How does a binder grip a surface where oily side chains, charged groups and stretches of backbone lie side by side? That is the problem at this site on tRNA pseudouridine synthase B from Bacteria candidate phyla: covering nonpolar surface is generally favorable, but each polar group taken out of water needs a new partner.

The target sequence: MDRILLIDKPAGMTSHDVVDRVRRVFETRRVGHAGTLDPFATGLLIVGVGDATKRLQSYVGMDKTYEATARLGATSDTFDPEGVVTATVGAIHELPLRDIERVLDLFRGGYEQKAPLHSAKKVGGKKLYELARKGTATEEMRPTKKVDVSELVVTDYTWPSLSFRVRCSSGTYIRSLADDIGRDLGCGAYLTGLRRSAIGDHRIEDATALEDLSGV

The starting binder, a nanobody (VHH): DVQLVESGGGLVQPGGSLRLSCAASGFTSSIQAMGWFRQAPGKEREFIGAILVKSGSIYYAVSEKGRFTISRDNSKNTLYLQMNSLRPEDTAVYYCAAAVIGVTDVDTEGNYDYWGQGTLVTVSS

Backbone model:
Amino acid sequence: MDRILLIDKPAGMTSHDVVDRVRRVFETRRVGHAGTLDPFATGLLIVGVGDATKRLQSYVGMDKTYEATARLGATSDTFDPEGVVTATVGAIHELPLRDIERVLDLFRGGYEQKAPLHSAKKVGGKKLYELARKGTATEEMRPTKKVDVSELVVTDYTWPSLSFRVRCSSGTYIRSLADDIGRDLGCGAYLTGLRRSAIGDHRIEDATALEDLSGV
Amino acid sequence: DVQLVESGGGLVQPGGSLRLSCAASGFTSSIQAMGWFRQAPGKEREFIGAILVKSGSIYYAVSEKGRFTISRDNSKNTLYLQMNSLRPEDTAVYYCAAAVIGVTDVDTEGNYDYWGQGTLVTVSS
Repeated sequence: MDRILLIDKPAGMTSHDVVDRVRRVFETRRVGHAGTLDPFATGLLIVGVGDATKRLQSYVGMDKTYEATARLGATSDTFDPEGVVTATVGAIHELPLRDIERVLDLFRGGYEQKAPLHSAKKVGGKKLYELARKGTATEEMRPTKKVDVSELVVTDYTWPSLSFRVRCSSGTYIRSLADDIGRDLGCGAYLTGLRRSAIGDHRIEDATALEDLSGV
Repeated sequence: DVQLVESGGGLVQPGGSLRLSCAASGFTSSIQAMGWFRQAPGKEREFIGAILVKSGSIYYAVSEKGRFTISRDNSKNTLYLQMNSLRPEDTAVYYCAAAVIGVTDVDTEGNYDYWGQGTLVTVSS
């Protein structure tokens, strides 16, 4: 059984939990995935089974498309709902859409992005999230990478909720993008919803929901 | 379970056209992709093309040069293959296949879970 599967990951599961489920369905331990989704996120996860795991690397480097929602007027230390959320003092008035669009233009095409403190990136041989848990991670430790942003479109805006679609290069953190948008708007933001809708040309509508998965 | 029944095969003269049909029945809501393959006498089964049922995306084998067109009637769960400008080398048994798990490699026969019995197309000289 050698396949590359398109799976729709539900919220509340890690990417590894999905791999474990696929291992049980296909009765093999030779299962891996191509590109992690955070537990709170949903959407497209590419999973290799058997010898097909050897081909997963070709999917890791593909562009990704996400549907995202950010909460404006507050920040989170993890940049998502799982962290400590702090309301921004003085962020009391609704920003016009024109101001939102102006700030988004700073990111369209790409920018130098810093990884979240709560990430699997390594600094000095240690994973950054481990340092963050100990209280020893600093803003200066966040590694920087140029990312491409080929599409960034507002899909809904009702203060304090901003929803957008983004197409970006591999290794882009949408959590960081939301925080960076909030910083440049002056009101703070953190990511409250995230769904990966595509990896390259592979689309979520062609995926199988995890609960519907069965071996043949 | 999914059952697939091909029809529309037969004898045709070179340059002619045929339209093959594949009717799906059973748990058709589970179908994520449907494809056409063929096997000429003495040859390996080869991919012709496939459709991803939900998105409607269609893929053709690189070797096909626009003579064949795939379409699907979603209301009838029927896959079609329109074959034009037929040649003697198109003589083969044509198979319909269905995948019930979303997959990336639609040209790989091992990704298809259910197969029809095939319909013979003969292009006589």

All structures and binding outcomes here are computed predictions, and none comes from an assay. Residues are numbered sequentially along each chain, not by an antibody scheme. Each mutant is made from, and compared with, the working design, meaning the best one so far.

Up, down, or flat: binding after D113->W?

Prediction: Down, by a lot. D113, in the binder's CDR3 loop, forms a salt bridge with target R3 and rests against target V216. Tryptophan only grazes target R3 and F26. The backbone of binder G110 gains a hydrogen bond to R3, but that apparently cannot replace the charge pair. D113 stays.

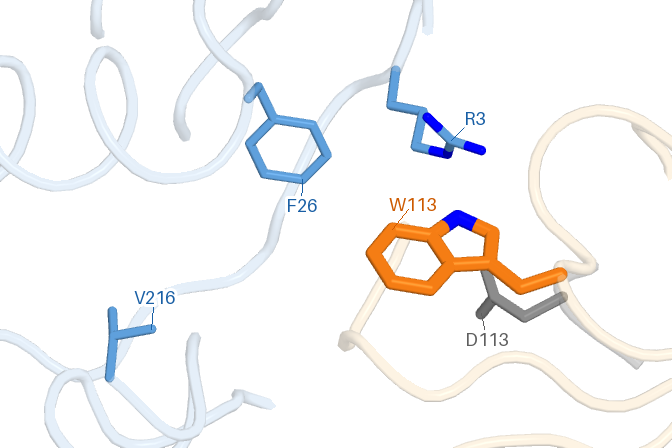
D113->W near target R3, F26 and V216, with the old side chain gray, the new one orange and target residues blue. These views use one predicted model apiece and draw its polar contacts as dashes; the text goes by what most predictions agree on, which may be fewer bonds.

How does S55->H + S57->Y rate as a change to binding?

Prediction: Very harmful, most likely. In CDR2, S55 hydrogen-bonds to target D206 through both backbone and side chain, while S57 just brushes target R203. The mutant cannot be placed reliably on the target. Losing the small hydroxyl beside D206 is a plausible cause, but the two mutations are not separated. Both serines stay.

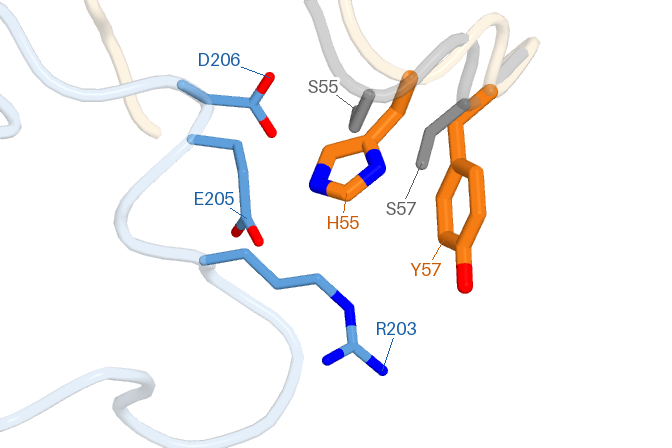
S55->H + S57->Y with target R203, E205 and D206.

After L52->K, does the binder attach better than before?

Prediction: Yes, it attaches better. This CDR2 residue lies against target D206 as either leucine or lysine. Elsewhere, contact with target V216 passes from binder D113 to I101. A positive side chain probably suits the acidic neighborhood of target E205 and D206, although no salt bridge appears. K52 joins the working design.

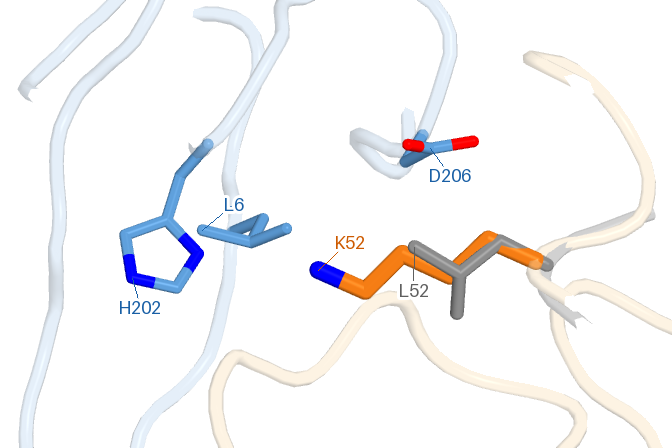
L52->K with target L6, H202 and D206.

Does binding go up, go down or stay flat after I101->R?

Prediction: Down. I101 in CDR3 sits on a hydrophobic patch made of target F26, L213 and V216. Arginine keeps those contacts, reaches target L5 and hydrogen-bonds to the backbone of L213, while binder G110 gains a backbone bond to target R3. However, the new positive charge lands close to R3. Repulsion, along with the cost of putting charge on an oily surface, probably outweighs the additions. I101 stays.

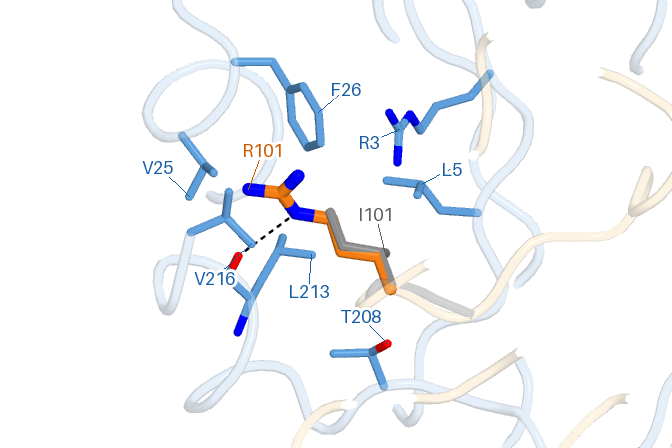
I101->R with target R3, L5, F26, L213 and V216.

How would you rate Q32->Y + D105->E for binding?

Prediction: Beneficial, most likely. Q32 in CDR1 only skims target residues E205 to T208, whereas tyrosine settles against D206, A207 and T208. In CDR3, the longer E105 preserves the salt bridge to target R55, gives up a hydrogen bond to target Y59 and gains contact with target I4. Binder G110 also adds a backbone bond to target R3. Fuller packing may explain the gain, though neither mutation can be credited alone. Both are carried forward.

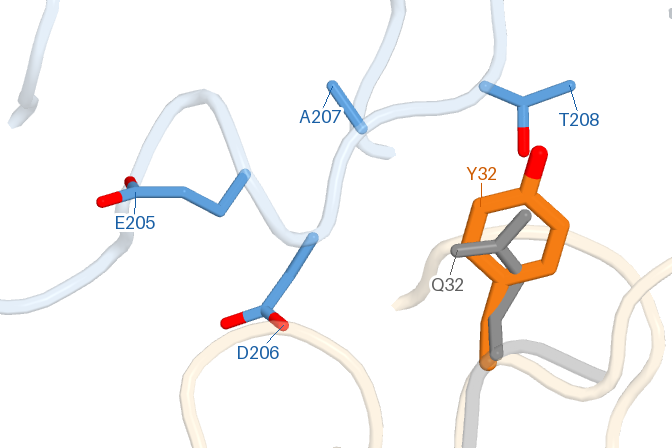
Q32->Y with target E205, D206, A207 and T208.

Does the binder hold on better after G102->H?

Prediction: No, it holds far less well. The backbone of G102 in CDR3 hydrogen-bonds to the backbone of target L6 and also to target T208. With histidine there, no dependable bound structure emerges. Having no side chain, glycine probably lets the loop approach the target strand more closely than a ring would allow. G102 stays.

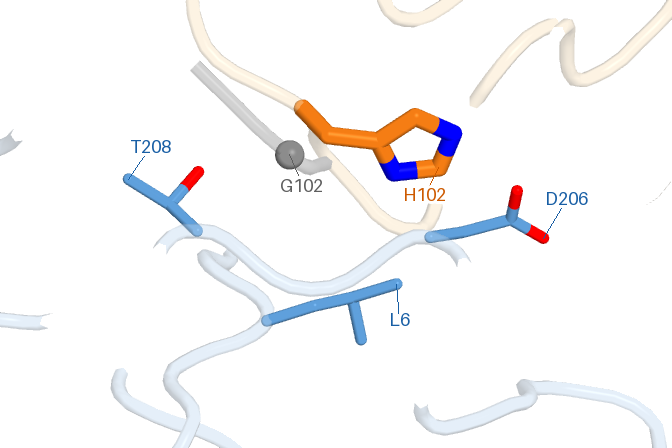
G102->H with target L6, D206 and T208.

Up, down, or flat: binding after K54->R?

Prediction: Flat. K54 in CDR2 leans on target E205, and arginine does the same. Both are long and positive, and the broader tip of arginine finds no additional partner. The working design keeps K54.

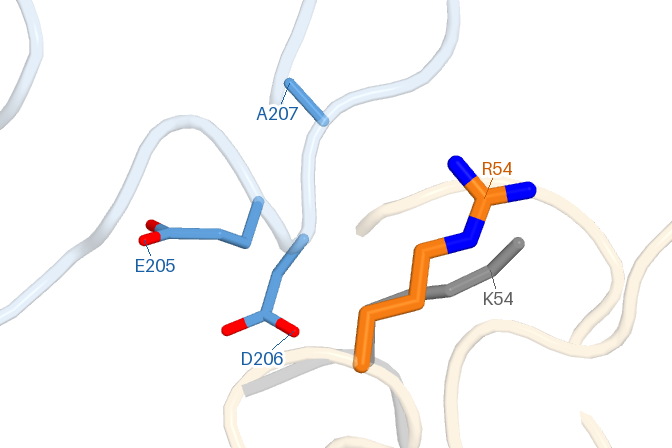
K54->R with target E205, D206 and A207.

How does N111->E rate as a change to binding?

Prediction: Harmful, most likely. N111 in CDR3 makes only glancing contact with target D2, R3 and I4. Glutamate lies against R3, bonds to it through its own backbone and hydrogen-bonds to the backbone of I4. Binder I101 also reaches R3, and binder E105 bonds to target Y59. Against these gains, binder T104 loses its backbone pairing with I4, and binder G110 its bond to R3. The broken pairing may be the decisive cost. The mutation is dropped.

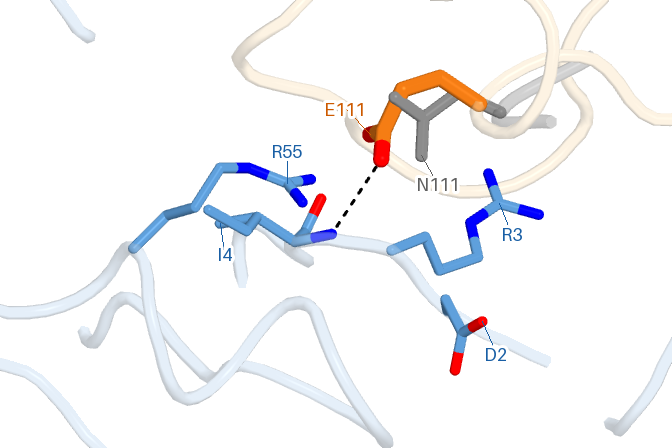
N111->E with target D2, R3, I4 and R55.

After K52->R + G102->R, does the binder attach better than before?

Prediction: No, it attaches much less well. In the current working design, K52 touches target D206 and hydrogen-bonds to target H202, while G102 makes its backbone bonds to target L6 and T208. The mutant has no trustworthy placement on the target. Crowding at position 102 would fit the histidine result, but a contribution from R52 cannot be excluded. Neither mutation is kept.

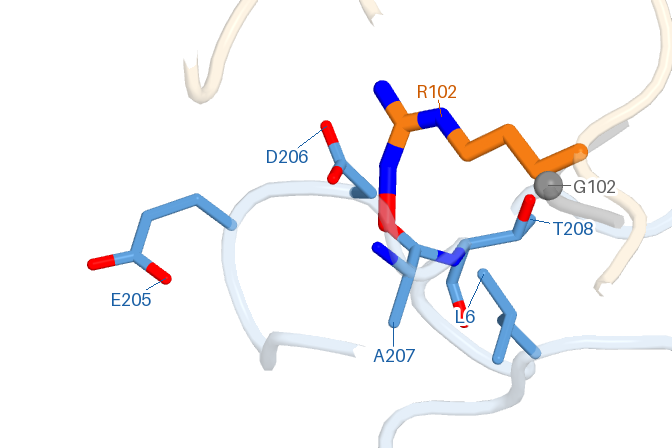
G102->R with target L6, D206, A207 and T208.

Is binding up, down or flat after G110->E?

Prediction: Flat. G110 in CDR3 hydrogen-bonds to target R3 through its backbone, and glutamate makes the same bond. The added acid forms no salt bridge, so it seems to contribute little. G110 stays.

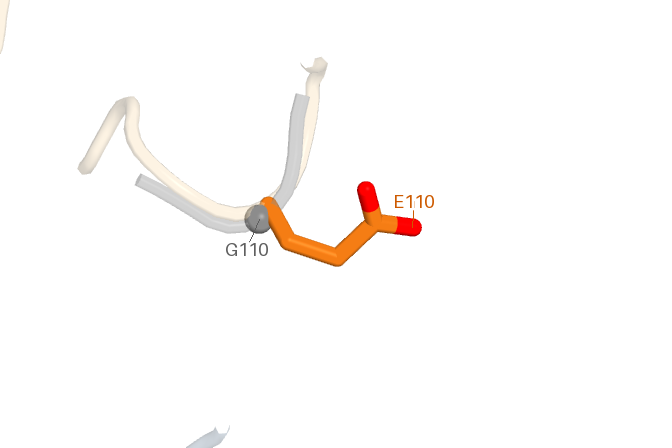
G110->E, with no target residue close enough to be drawn.

How would you rate N111->S for binding?

Prediction: Beneficial, most likely. Where asparagine hardly meets the target, serine makes a backbone hydrogen bond to target R3, while binder G110 loses its own. Glutamate at 111 makes that same exchange, but serine leaves the pairing of binder T104 with target I4 intact. A small side chain may let the loop settle more comfortably, though the swapped bond alone does not explain the gain. S111 joins the working design.

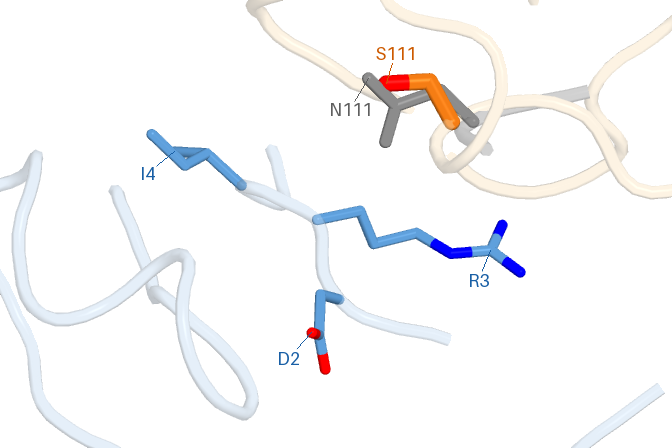
N111->S with target D2, R3 and I4.

Does the binder hold on better after K54->Y + G110->W?

Prediction: No, about as before. Tyrosine at 54 rests on target E205 as lysine does and adds a backbone hydrogen bond to target D206. Tryptophan at 110, like glycine, only skirts target D2 and R3. Both positions seem to accept a large ring with little net effect. Neither mutation is carried forward.

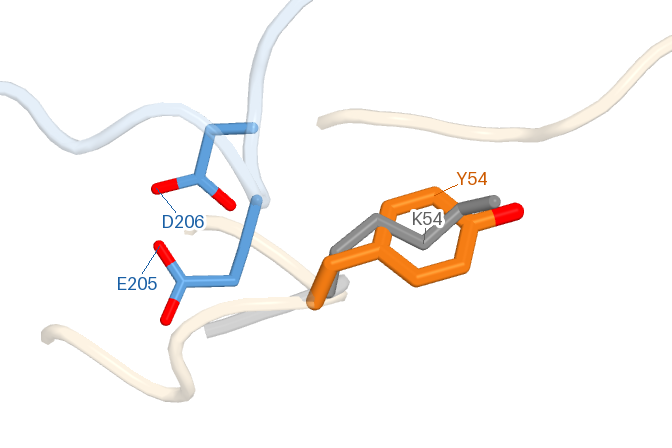
K54->Y with target E205 and D206.

Up, down, or flat: binding after E105->Y + D113->Y?

Prediction: Sharply down. Both CDR3 salt bridges disappear, E105 with target R55 and D113 with target R3. Y105 still touches target I4 and both contacts and hydrogen-bonds to R55, while Y113 lies against target V216. Binder S111 also loses its backbone bond to R3. Neutral rings appear to be poor substitutes for acids facing these arginines, in line with D113->W, though the share of each mutation is unknown. Both acids stay.

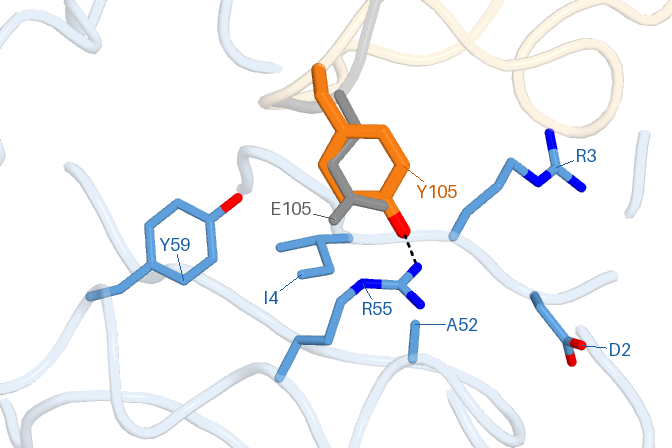
E105->Y with target R3, I4, R55 and Y59.

How does Y32->F + T104->I rate as a change to binding?

Prediction: Harmful, most likely. Phenylalanine at 32 covers target D206, A207 and T208 just as tyrosine does. In CDR3, isoleucine at 104 retains the backbone pairing with target I4 and the contacts with target I4, L6, I46, Y59 and H202, but lacks threonine's hydrogen bond to Y59. That bond is the visible loss, although this pair alone cannot assign the blame. The working design is unchanged.

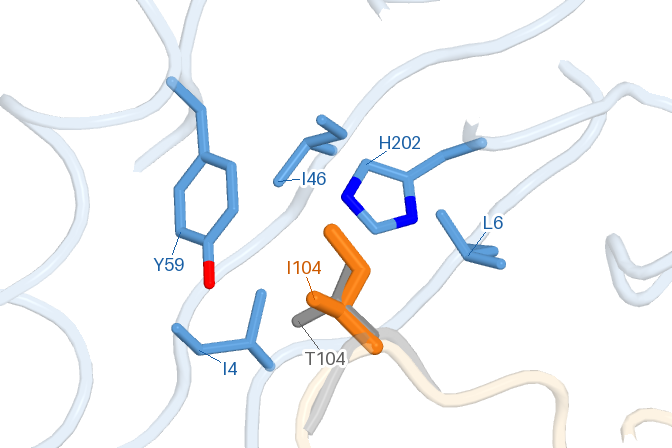
T104->I with target I4, L6, I46, Y59 and H202.

After T104->I alone, does the binder attach better than before?

Prediction: No, it attaches less well. With binder Y32 in place, isoleucine again keeps the packing and backbone pairing while losing the bond to target Y59, so this mutation suffices to weaken predicted binding. The pocket is largely hydrophobic, yet it seems to reward threonine for offering a hydroxyl as well as a methyl group. T104 stays.

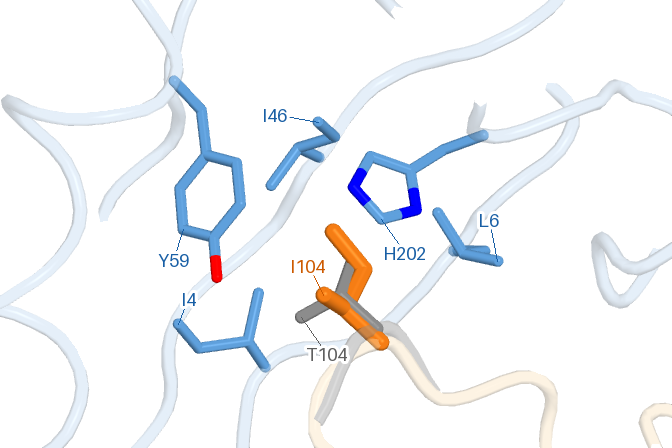
T104->I among target I4, L6, I46, Y59 and H202.

The best design overall carries Q32->Y + L52->K + D105->E + N111->S. It is predicted to bind far better than the starting nanobody, and its interface is modelled with confidence.

Its sequence: DVQLVESGGGLVQPGGSLRLSCAASGFTSSIYAMGWFRQAPGKEREFIGAIKVKSGSIYYAVSEKGRFTISRDNSKNTLYLQMNSLRPEDTAVYYCAAAVIGVTEVDTEGSYDYWGQGTLVTVSS

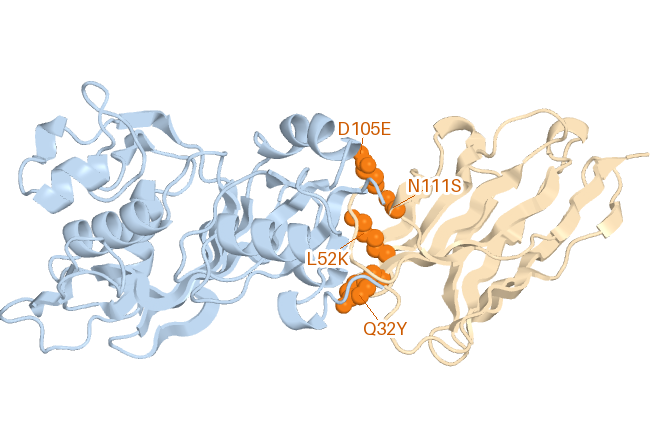
The whole final complex, with the target pale blue, the binder pale orange and the side chains that differ from the start as orange spheres.

What does this target want from a binder? The predictions favor a CDR3 that lies close along a target strand, with G102 and T104 pairing backbone to backbone with target L6 and I4. Glycine suits position 102, and threonine at 104 supplies a hydroxyl for target Y59. Around that core, they favor a hydrophobic residue at 101 for target F26 and L213, acids at 105 and 113 for target R55 and R3, and a small serine at 111.

Around target D206, the favored binder has a lysine at 52, a hydrogen-bonding serine at 55 and a tyrosine at 32, whose benefit is seen only together with E105. Binder positions 54 and 110 tolerate the replacements tried. The predictions argue against bulk at 102, rings at 55 and 57 together, aromatics in place of the salt-bridging acids, positive charge at 101, glutamate at 111 and loss of the hydroxyl at 104. Extra contacts are not expected to help here when they come at the price of a backbone pairing or bring like charges together.